Antibody variants against an FeS cluster biogenesis domain-containing protein

Our target was an FeS cluster biogenesis domain-containing protein: MFTLSEAAAAQIKNSAKQSQSEGLPLRIAAKKNVDGSFHYGVGFEDKTKEEDLAFKSHDITILIAPQSIELLNGTEMDFVKMDDGEERFIFKNPNDPSYTAEDNKSEHNL

Our starting antibody Fv, with heavy and light chains each numbered sequentially, was: VH: QITLKESGPTLVKPTQTLTLTCTFSGFSSGQLFGPDSWIRQPPGKALEWLALIDDYDKKFNNPSLKSRLTVTKDTSKNQVVLTMTNMDPVDTATYYCARDRYVSAFEYWGQGTLVTVSS VL: DIQMTQSPSSLSTSVGDRVTITCRASQGVLSWFAWYQQKPGKAPKLLIYEADSLESGVASRFSGSGSGTDFTFTISSLQPEDVATYFCQQGYGGLYTFGQGTKLEIK

Predicted starting complex, target first:
């Protein structure tokens, strides 16, 4: 299941207000690259398709097209301040090798 | 009303390095973020994808031009920069920046900037 | 490297006619496929994404179909404003290639 963190939901609501998109669903897309890593796309969507997976997280309607459902399974979208001081959305996605490699440290088995 | 605008030189001499900047402005109802690409079109010819960069600094370059291309992105400044080394008259083209909202197709394009490479 | 073979290279037909343009990818691209319209001096305009999905604000006379290697673009009833060059595009694996284009004209 895909989820939003509380921080991500707050920032998405701010972005919706700034872009006059309040109340619109949020579409999340993922594509697997040739090297096995992922690219993501996020945008407000005024058009839904019958095949979309639709649900709510923090009162935001989320849309995921069928081709992205498996790629995004188990993902939490978060909004964090990075080491360079830049704030950005990140995807805590167990299917993404870039995240899984970094997340091995959080187990703290060493 | 998100807009994309290419900026940089319009005339470059052979062997020089081209640097182009794409600046994004505004928000649109359909876009929070997504990968950004540089694409060129020689006069009267097909589009050629050059390079892509996402918000996590993940980059892919067209293999035929790989060693000539450098792309960088600064999301805090809404800028993507293309650097292309060793320019040749065959590189004369209109250069576009474009954004791929759902990682499938380019729904946002700049107006393009014609770069002429001649003595 | 995925090659795109687009046909025909040019087409001249009448207002009201059905137009069909095809593209073949040299290897499977699933549904990571798009169609664009480009008028002289303008940037491309996205018409169809994900092989068969109509972009917002695009007329319903435009449609796309196909998956894997064989893709088709259709204009159900040609209008005068549809005079343009049309391109296909694949995007498999985060790498993109475009077809050579089809120049569409009205007789």
């Amino acid at each position: 299941m895909f989820t939003l963190s509380e921080a991500a939901a707050a920032q998405i609501k701010n972005s919706a207000k700034q872009s006059q998109s309040e109340g619109l669903p949020l579409r999340i897309a993922a594509k697997k690259n040739v090297d096995g890593s992922f690219h993501y796309g996020v945008g407000f969507e005024d058009k839904t398709k019958e095949e979309d997976l639709a649900f709510k997280s923090h009162d935001i309607t989320i849309l995921i097209a069928p081709q992205s459902i498996e790629l995004l399974n188990g993902t939490e979208m978060d909004f964090v301040k990075m080491d360079d001081g830049e704030e950005r959305f990140i995807f805590k996605n167990p299917n993404d090798p870039s995240y899984t490699a970094e997340d091995n440290k959080s187990e703290h088995n060493l | 009303q998100i807009t994309l605008k290419e900026s940089g030189p319009t005339l470059v001499k052979p062997t020089q390095t081209l640097t182009l900047t794409c600046t994004f402005s505004g928000f649109s109802s359909g876009q929070l973020f997504g990968p950004d690409s540089w694409i060129r079109q020689p006069p009267g010819k097909a589009l050629e994808w050059l390079a892509l960069i996402d918000d996590y600094d993940k980059k892919f370059n067209n293999p035929s031009l790989k060693s000539r291309l450098t792309v960088t992105k600064d999301t805090s400044k809404n800028q993507v920069v293309l650097t292309m080394t060793n320019m040749d008259p065959v590189d004369t083209a209109t250069y576009y920046c474009a954004r791929d909202r759902y990682v499938s197709a380019f729904e946002y394009w700049g107006q393009g900037t014609l770069v002429t490479v001649s003595s | 490297d995925i090659q795109m073979t687009q046909s025909p290279s040019s087409l001249s037909t009448s207002v009201g006619d059905r137009v069909t343009i095809t593209c073949r990818a040299s290897q499977g691209v699933l549904s990571w496929f798009a169609w664009y319209q480009q008028k002289p001096g303008k940037a491309p305009k996205l018409l169809i994404y994900e092989a068969d999905s109509l972009e917002s604000g695009v007329a319903s006379r435009f449609s796309g179909s196909g998956s894997g290697t064989d893709f088709t673009f259709t204009i159900s009833s040609l209008q005068p404003e549809d005079v343009a060059t049309y391109f296909c595009q694949q995007g498999y694996g985060g790498l993109y290639t475009f077809g050579q284009g089809t120049k569409l004209e009205i007789k």

Every structure and binding effect here was computed rather than measured, so take each as a prediction.

1. We began with Q to H at heavy position 31 and L to V at heavy 32. The glutamine had grazed target V42 through F44, while the leucine lay against V42 and F44 and hydrogen-bonded to V42, backbone to backbone. The predicted effect on binding was detrimental. Heavy H31 reached target S15 and Q18, but V32 held nothing steadily, and that lost anchor probably outweighed the gain.

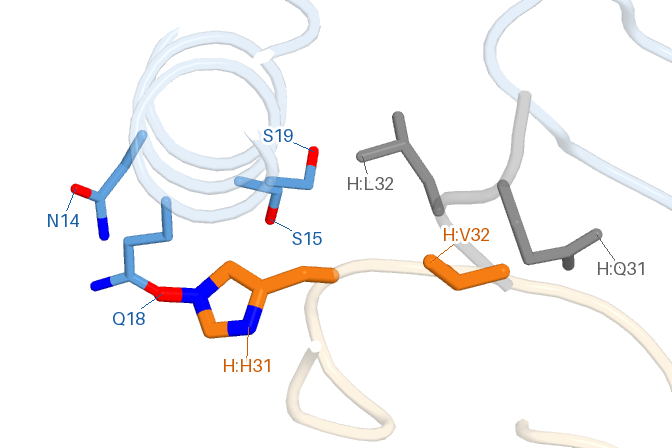
Heavy Q31 to H and L32 to V near target S15 and Q18, with the old binder overlaid on the new pose, old side chains gray, new ones orange and target residues blue. Here and below, any dashes link polar atoms that lie close in one sampled model; the text follows the consensus of the predictions, so the two can differ.

2. Next came P to I at heavy 35, which had brushed target Y40, and Y to D at heavy 56, which had hydrogen-bonded to target F89's backbone. The pair was predicted to be roughly neutral for binding, and the start remained the incumbent. Heavy I35 met target H39 and heavy D56 formed a salt bridge with target R88, while heavy K58 lost its bridge to target D35. Gains and losses may have cancelled.

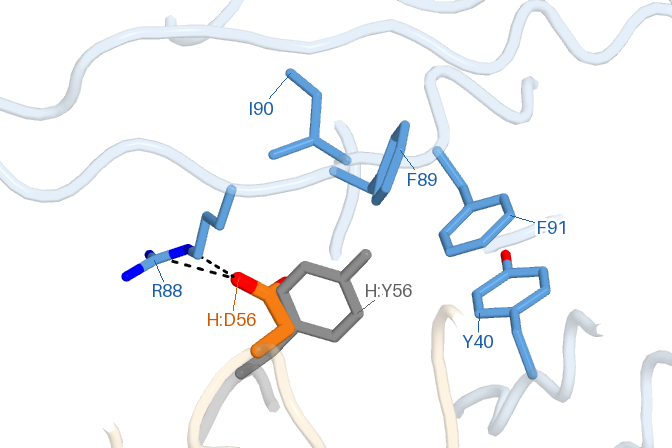
Heavy Y56 to D beside target R88 and F89.

3. This design changed F to I at heavy 33, F to L at heavy 60 and G to S at light 91. Heavy F33 had nestled among target Y40, V42, F89 and F91, heavy F60 had covered N33, D35 and H39, and the glycine's backbone had bonded to K31. The modelled complex bound more tightly, making this the incumbent. Both smaller heavy residues kept most of their partners, and light S91 added a hydrogen bond to target K31. A hydroxyl suits lysine's amine, though any of the three could have helped.

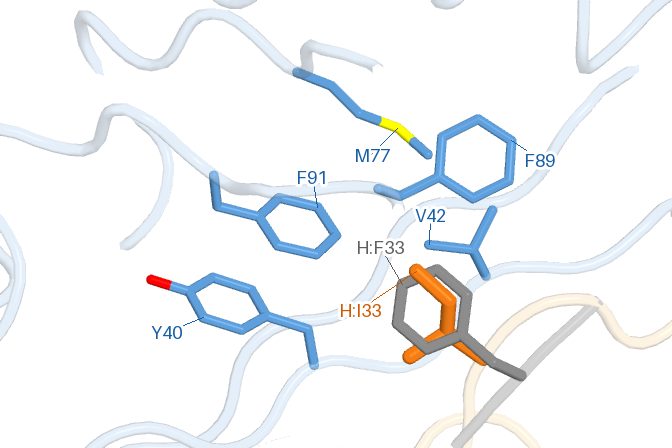
Heavy F33 to I among target Y40, V42, F89 and F91.

4. Then came Y to F at heavy 102 and S to R at light 53. The tyrosine had rested on target R27 and G43 and hydrogen-bonded to F44 and E45; the serine had bonded to K49. With these mutations the predicted interaction was reinforced, and both carried forward. Heavy F102 lay across target R27, V42, G43 and E45. Light R53 formed a salt bridge with target D52, perhaps outweighing repulsion from nearby R27.

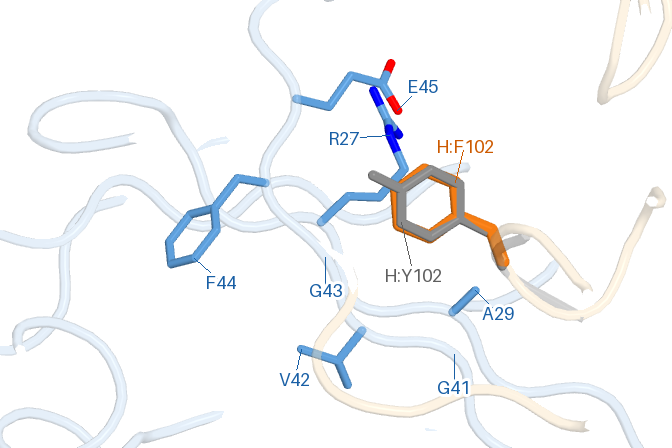
Heavy Y102 to F beside target R27, G43 and E45.

5. Here we had F to T at heavy 27, V to S at heavy 103 and L to W at light 95. On the target, the phenylalanine had touched Q18 and S19, the valine A29, K31, H39 and Y40, and the leucine V34. Relative to the incumbent, the computed interaction was much weaker. Light W95 still met target V34, but heavy T27 disengaged and S103 kept only a backbone bond to target K31. Lost hydrophobic packing was the likely cost.

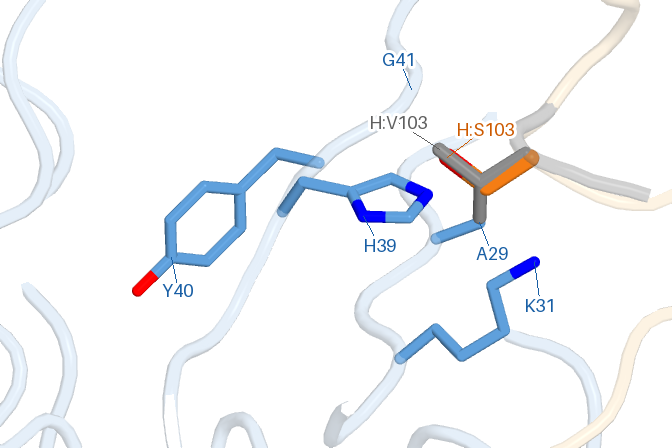
Heavy V103 to S near target A29, K31 and H39.

6. This design changed S to D at light 91, which had hydrogen-bonded to target K31, and G to D at light 93, whose backbone had paired with target V34. The modelling suggested far poorer binding. Light D91 gained a salt bridge to K31 and D93 kept the pairing, yet heavy L32 lost its backbone bond and heavy I33 left target F89 and F91. Accommodating two carboxylates may have unseated the heavy chain.

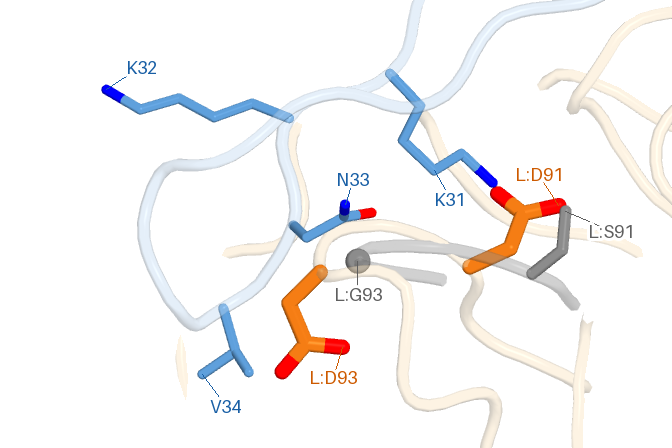
Light S91 to D and G93 to D along target K31 through V34.

7. Three heavy mutations followed: S to N at 28, D to N at 54 and F to Q at 102. The serine had skimmed target S19, the aspartate had leaned on H39, and the ring had spanned R27, V42, G43 and E45. Their predicted effect was strongly detrimental. Heavy N28 stayed peripheral, N54 scarcely reached target H39, and Q102 retained only target R27. A flexible amide probably could not replace the broad aromatic face.

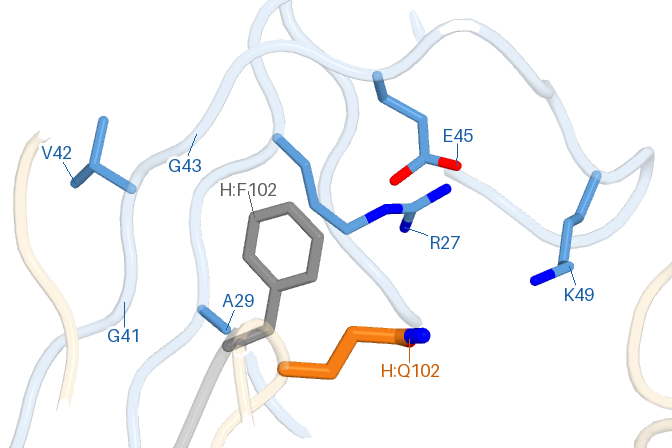
Heavy F102 to Q near target R27, V42 and E45.

8. Again in the heavy chain, we had G to M at 30, I to E at 33 and D to I at 54. The glycine had paired with target F44's backbone, the isoleucine had sat against V42, F89 and F91, and the aspartate against H39. The combination was computed to be unfavorable. Heavy M30 found hydrophobic partners and I54 kept target H39, but the backbone bonds to target V42 and F44 disappeared. A charge in that nonpolar patch plausibly dislodged the loop.

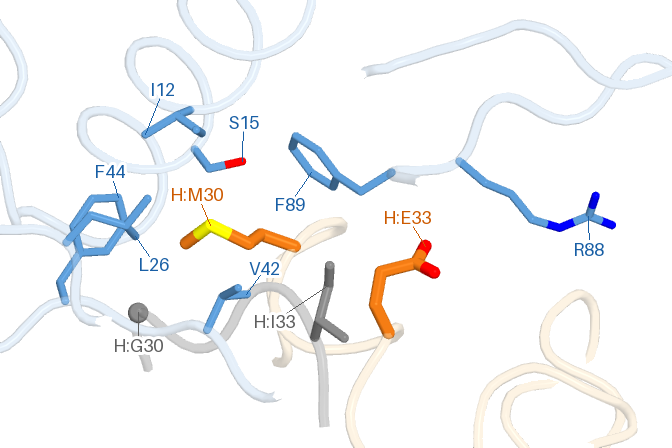
Heavy G30 to M and I33 to E near target V42, F44 and F89, with the old binder overlaid.

9. Next were D to E at heavy 54, F to R at heavy 102 and E to R at light 50. These had respectively contacted target H39, covered the surface around R27, and grazed A65 and Q67. The complex was predicted to bind far less tightly than the incumbent. No reliable pose emerged, so repulsion between the arginines and basic target residues remained only a guess.

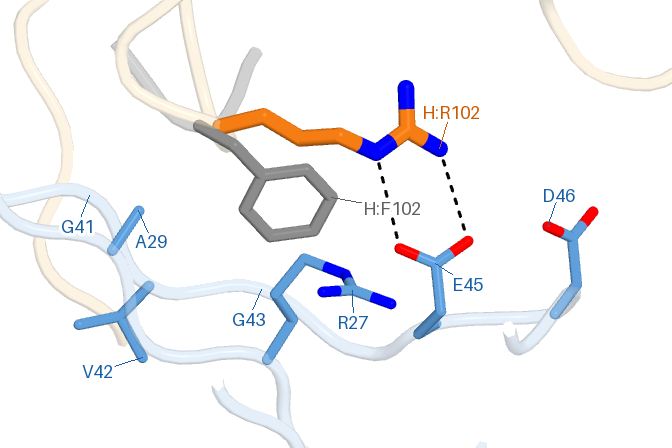
Heavy F102 to R with target R27, E45 and D46.

10. This design changed Y to F at heavy 56, which had bonded to target F89's backbone, and F to Y at heavy 102, which had spanned target R27, V42, G43 and E45. With this exchange the modelled interaction was undermined. Heavy F56 merely brushed F89, and heavy Y102 touched only R27. Losing the hydroxyl at 56 may have contributed, although design 2 had tolerated losing that bond alongside other gains.

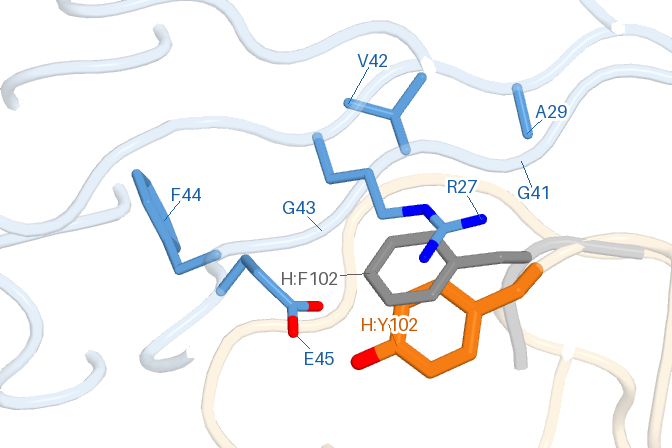
Heavy F102 to Y beside target R27, F44 and E45.

11. In the light chain came S to T at 31 and G to F at 93, whose backbones had bonded to target Q67 and V34 respectively. Relative to the incumbent, they made the predicted interaction weaker. Light T31 still bonded to Q67, but F93 traded backbone pairing for packing, and light S91 lost a bond to target K31. The bulky ring probably distorted this loop.

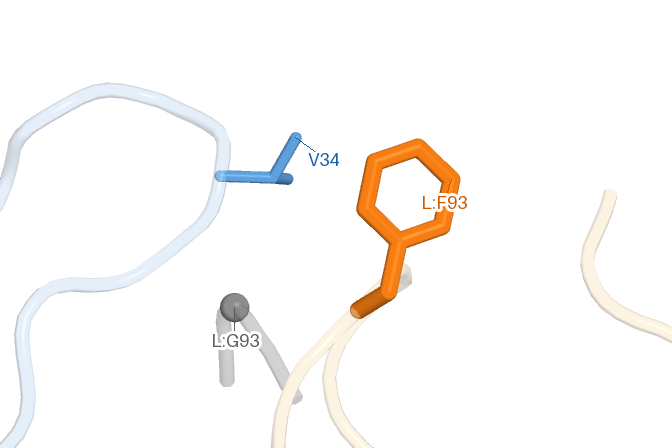
Light G93 to F beside target V34, with the old binder overlaid.

12. Three heavy neighbors changed together: R to K at 101, F to Y at 102 and V to L at 103. The arginine had bridged to target E45, the ring had covered R27, V42, G43 and E45, and the valine had touched A29, K31, H39 and Y40. The calculations suggested better binding, and this became the incumbent. Heavy K101 made no lasting contact, but Y102 kept the packing and bonded to target F44's backbone, while L103 additionally reached target A30 and G41. Fuller packing plausibly helped, though no mutation was tested alone.

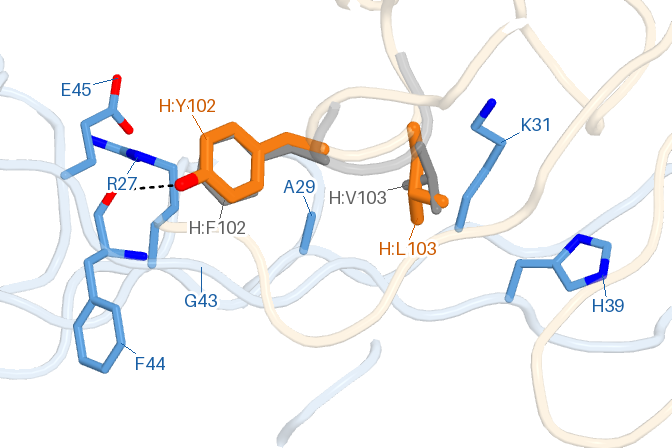
Heavy V103 to L and F102 to Y near target R27, K31, H39 and F44.

13. We then had Q to I at heavy 31, I to F at heavy 33 and S to M at light 91. The glutamine had grazed target V42 and G43, the isoleucine had engaged V42, F89 and F91, and the serine had bonded twice to K31. The predicted effect was severely detrimental. Heavy I31 stayed marginal, heavy F33 exchanged target F89 for Y40, and light M91 kept only the backbone bond. Undoing two of design 3's changes probably mattered.

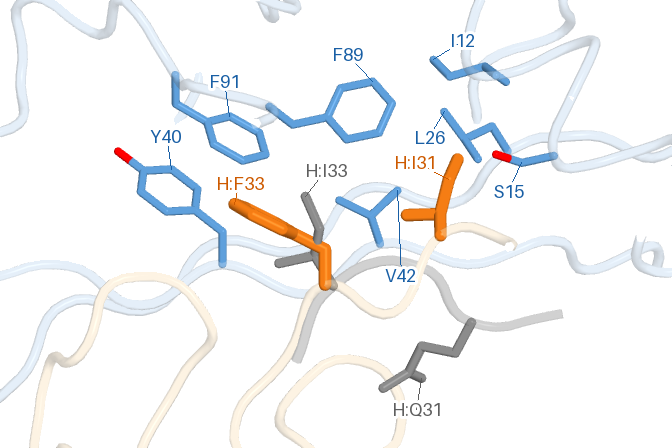
Heavy I33 to F and Q31 to I near target Y40, V42 and F91.

14. This design carried Q to N at heavy 31, which had skimmed target V42 and G43, and L to N at heavy 60, which had rested on target N33 and H39. The pair was about neutral for predicted binding, so the incumbent stayed. Both asparagines made only glancing contact, suggesting that neither position bore much load.

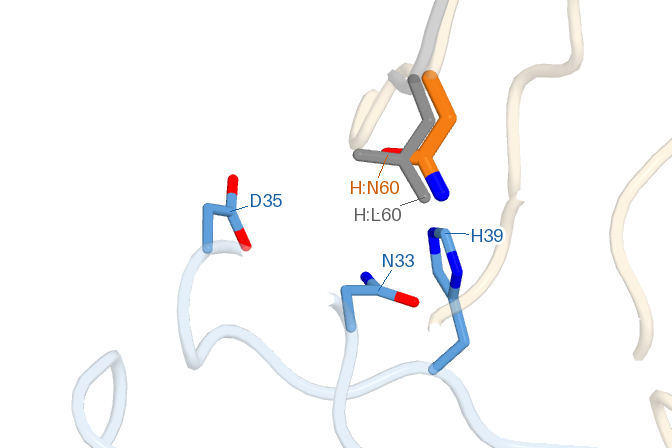
Heavy L60 to N beside target N33, D35 and H39.

15. Next came heavy mutations Q to I at 31, I to V at 33 and Y to F at 56. The glutamine had brushed target V42 and G43, the isoleucine had met V42, F89 and F91, and the tyrosine had bonded to F89 and touched L110. The modelled complex bound less tightly than the incumbent. Heavy I31 added little, V33 fell short of target F91, and F56 shifted to target I90 without a hydrogen bond. A looser hold on that strand was the likely cause.

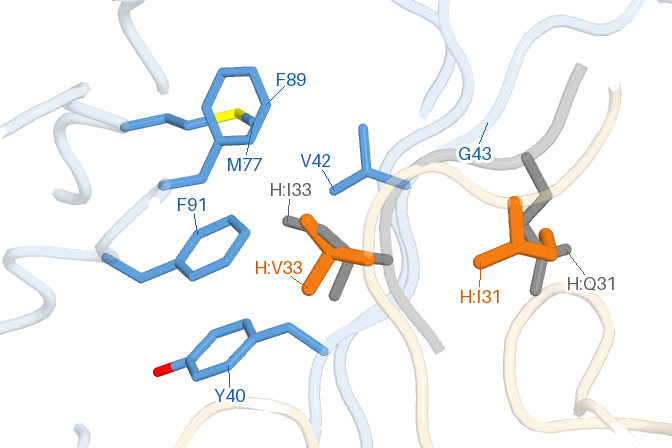
Heavy I33 to V and Q31 to I near target V42, F89 and F91.

16. Here we had I to V at heavy 33, D to L at heavy 54 and G to Q at light 94. The isoleucine had contacted target V42, F89 and F91, the aspartate H39, and the glycine, faintly, K31 and N33. With these mutations the predicted interaction was badly undermined. Heavy L54 kept target H39 and light Q94 bonded to target N33, but the pose shifted and heavy V33 lost its hold. Since valine had stayed engaged in design 15, the other mutations probably contributed.

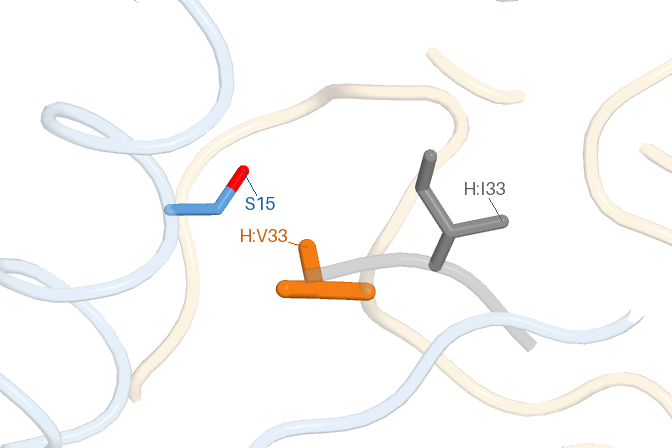
Heavy I33 to V with target S15, the old binder overlaid.

17. This design changed Y to H at heavy 56, Y to E at heavy 102 and R to Y at light 53. The tyrosines had packed against the target and bonded to its F89 and F44 respectively; the arginine had bridged to target D52. The modelling suggested poorer binding. Heavy H56 kept its bond, and light Y53 bonded to target R27 and D52. Heavy E102 bridged to target R27 but sat near E45, so repulsion and lost ring packing may have outweighed that gain.

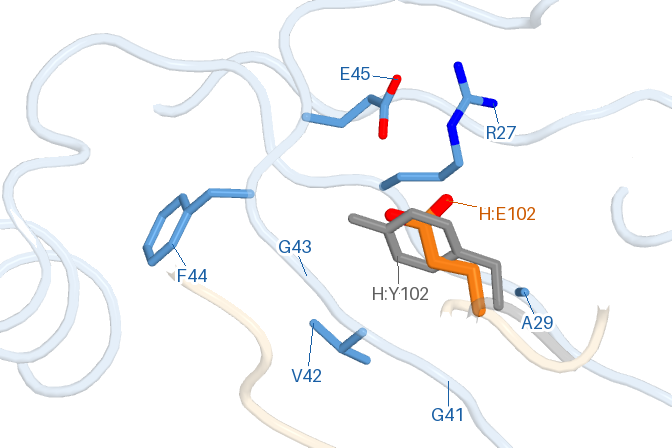
Heavy Y102 to E near target R27 and E45.

The best overall was design 12, predicted to bind far better than the start. It carried heavy I33, L60, K101 and L103 with light R53 and S91: VH: QITLKESGPTLVKPTQTLTLTCTFSGFSSGQLIGPDSWIRQPPGKALEWLALIDDYDKKLNNPSLKSRLTVTKDTSKNQVVLTMTNMDPVDTATYYCARDKYLSAFEYWGQGTLVTVSS VL: DIQMTQSPSSLSTSVGDRVTITCRASQGVLSWFAWYQQKPGKAPKLLIYEADRLESGVASRFSGSGSGTDFTFTISSLQPEDVATYFCQQSYGGLYTFGQGTKLEIK

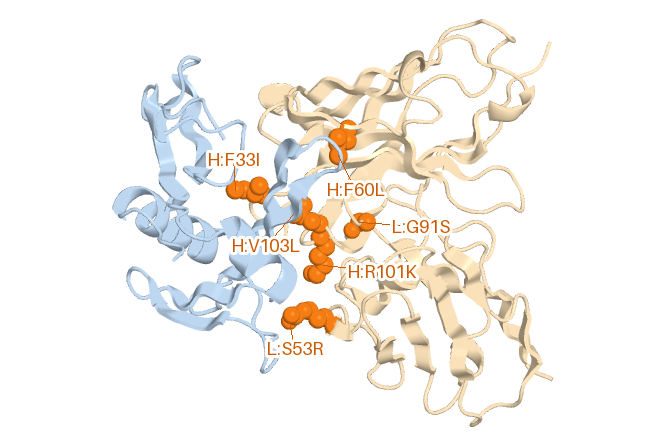
The whole complex, with the target pale blue, the binder pale orange and side chains differing from the start as orange spheres.

So what did this target want? In the heavy chain, the predictions favored backbone pairing from G30, L32 and I33 to target F44 and V42, with the isoleucine reaching F89 and F91. They favored an aromatic ring at heavy 102, a hydrophobic residue such as leucine at 103, and a side chain capable of polar bonding at 56. In the light chain, they favored a small hydroxyl at 91 for target K31, glycine at 93 beside target V34, and arginine at 53 near target D52.

They disfavored designs with charge at heavy 33 or 102, smaller side chains at heavy 32, 33 or 103, and bulky or acidic residues at light 91 and 93. Because mutations always came in groups, these preferences remained inferences, but new salt bridges repeatedly failed to repay lost packing in the models.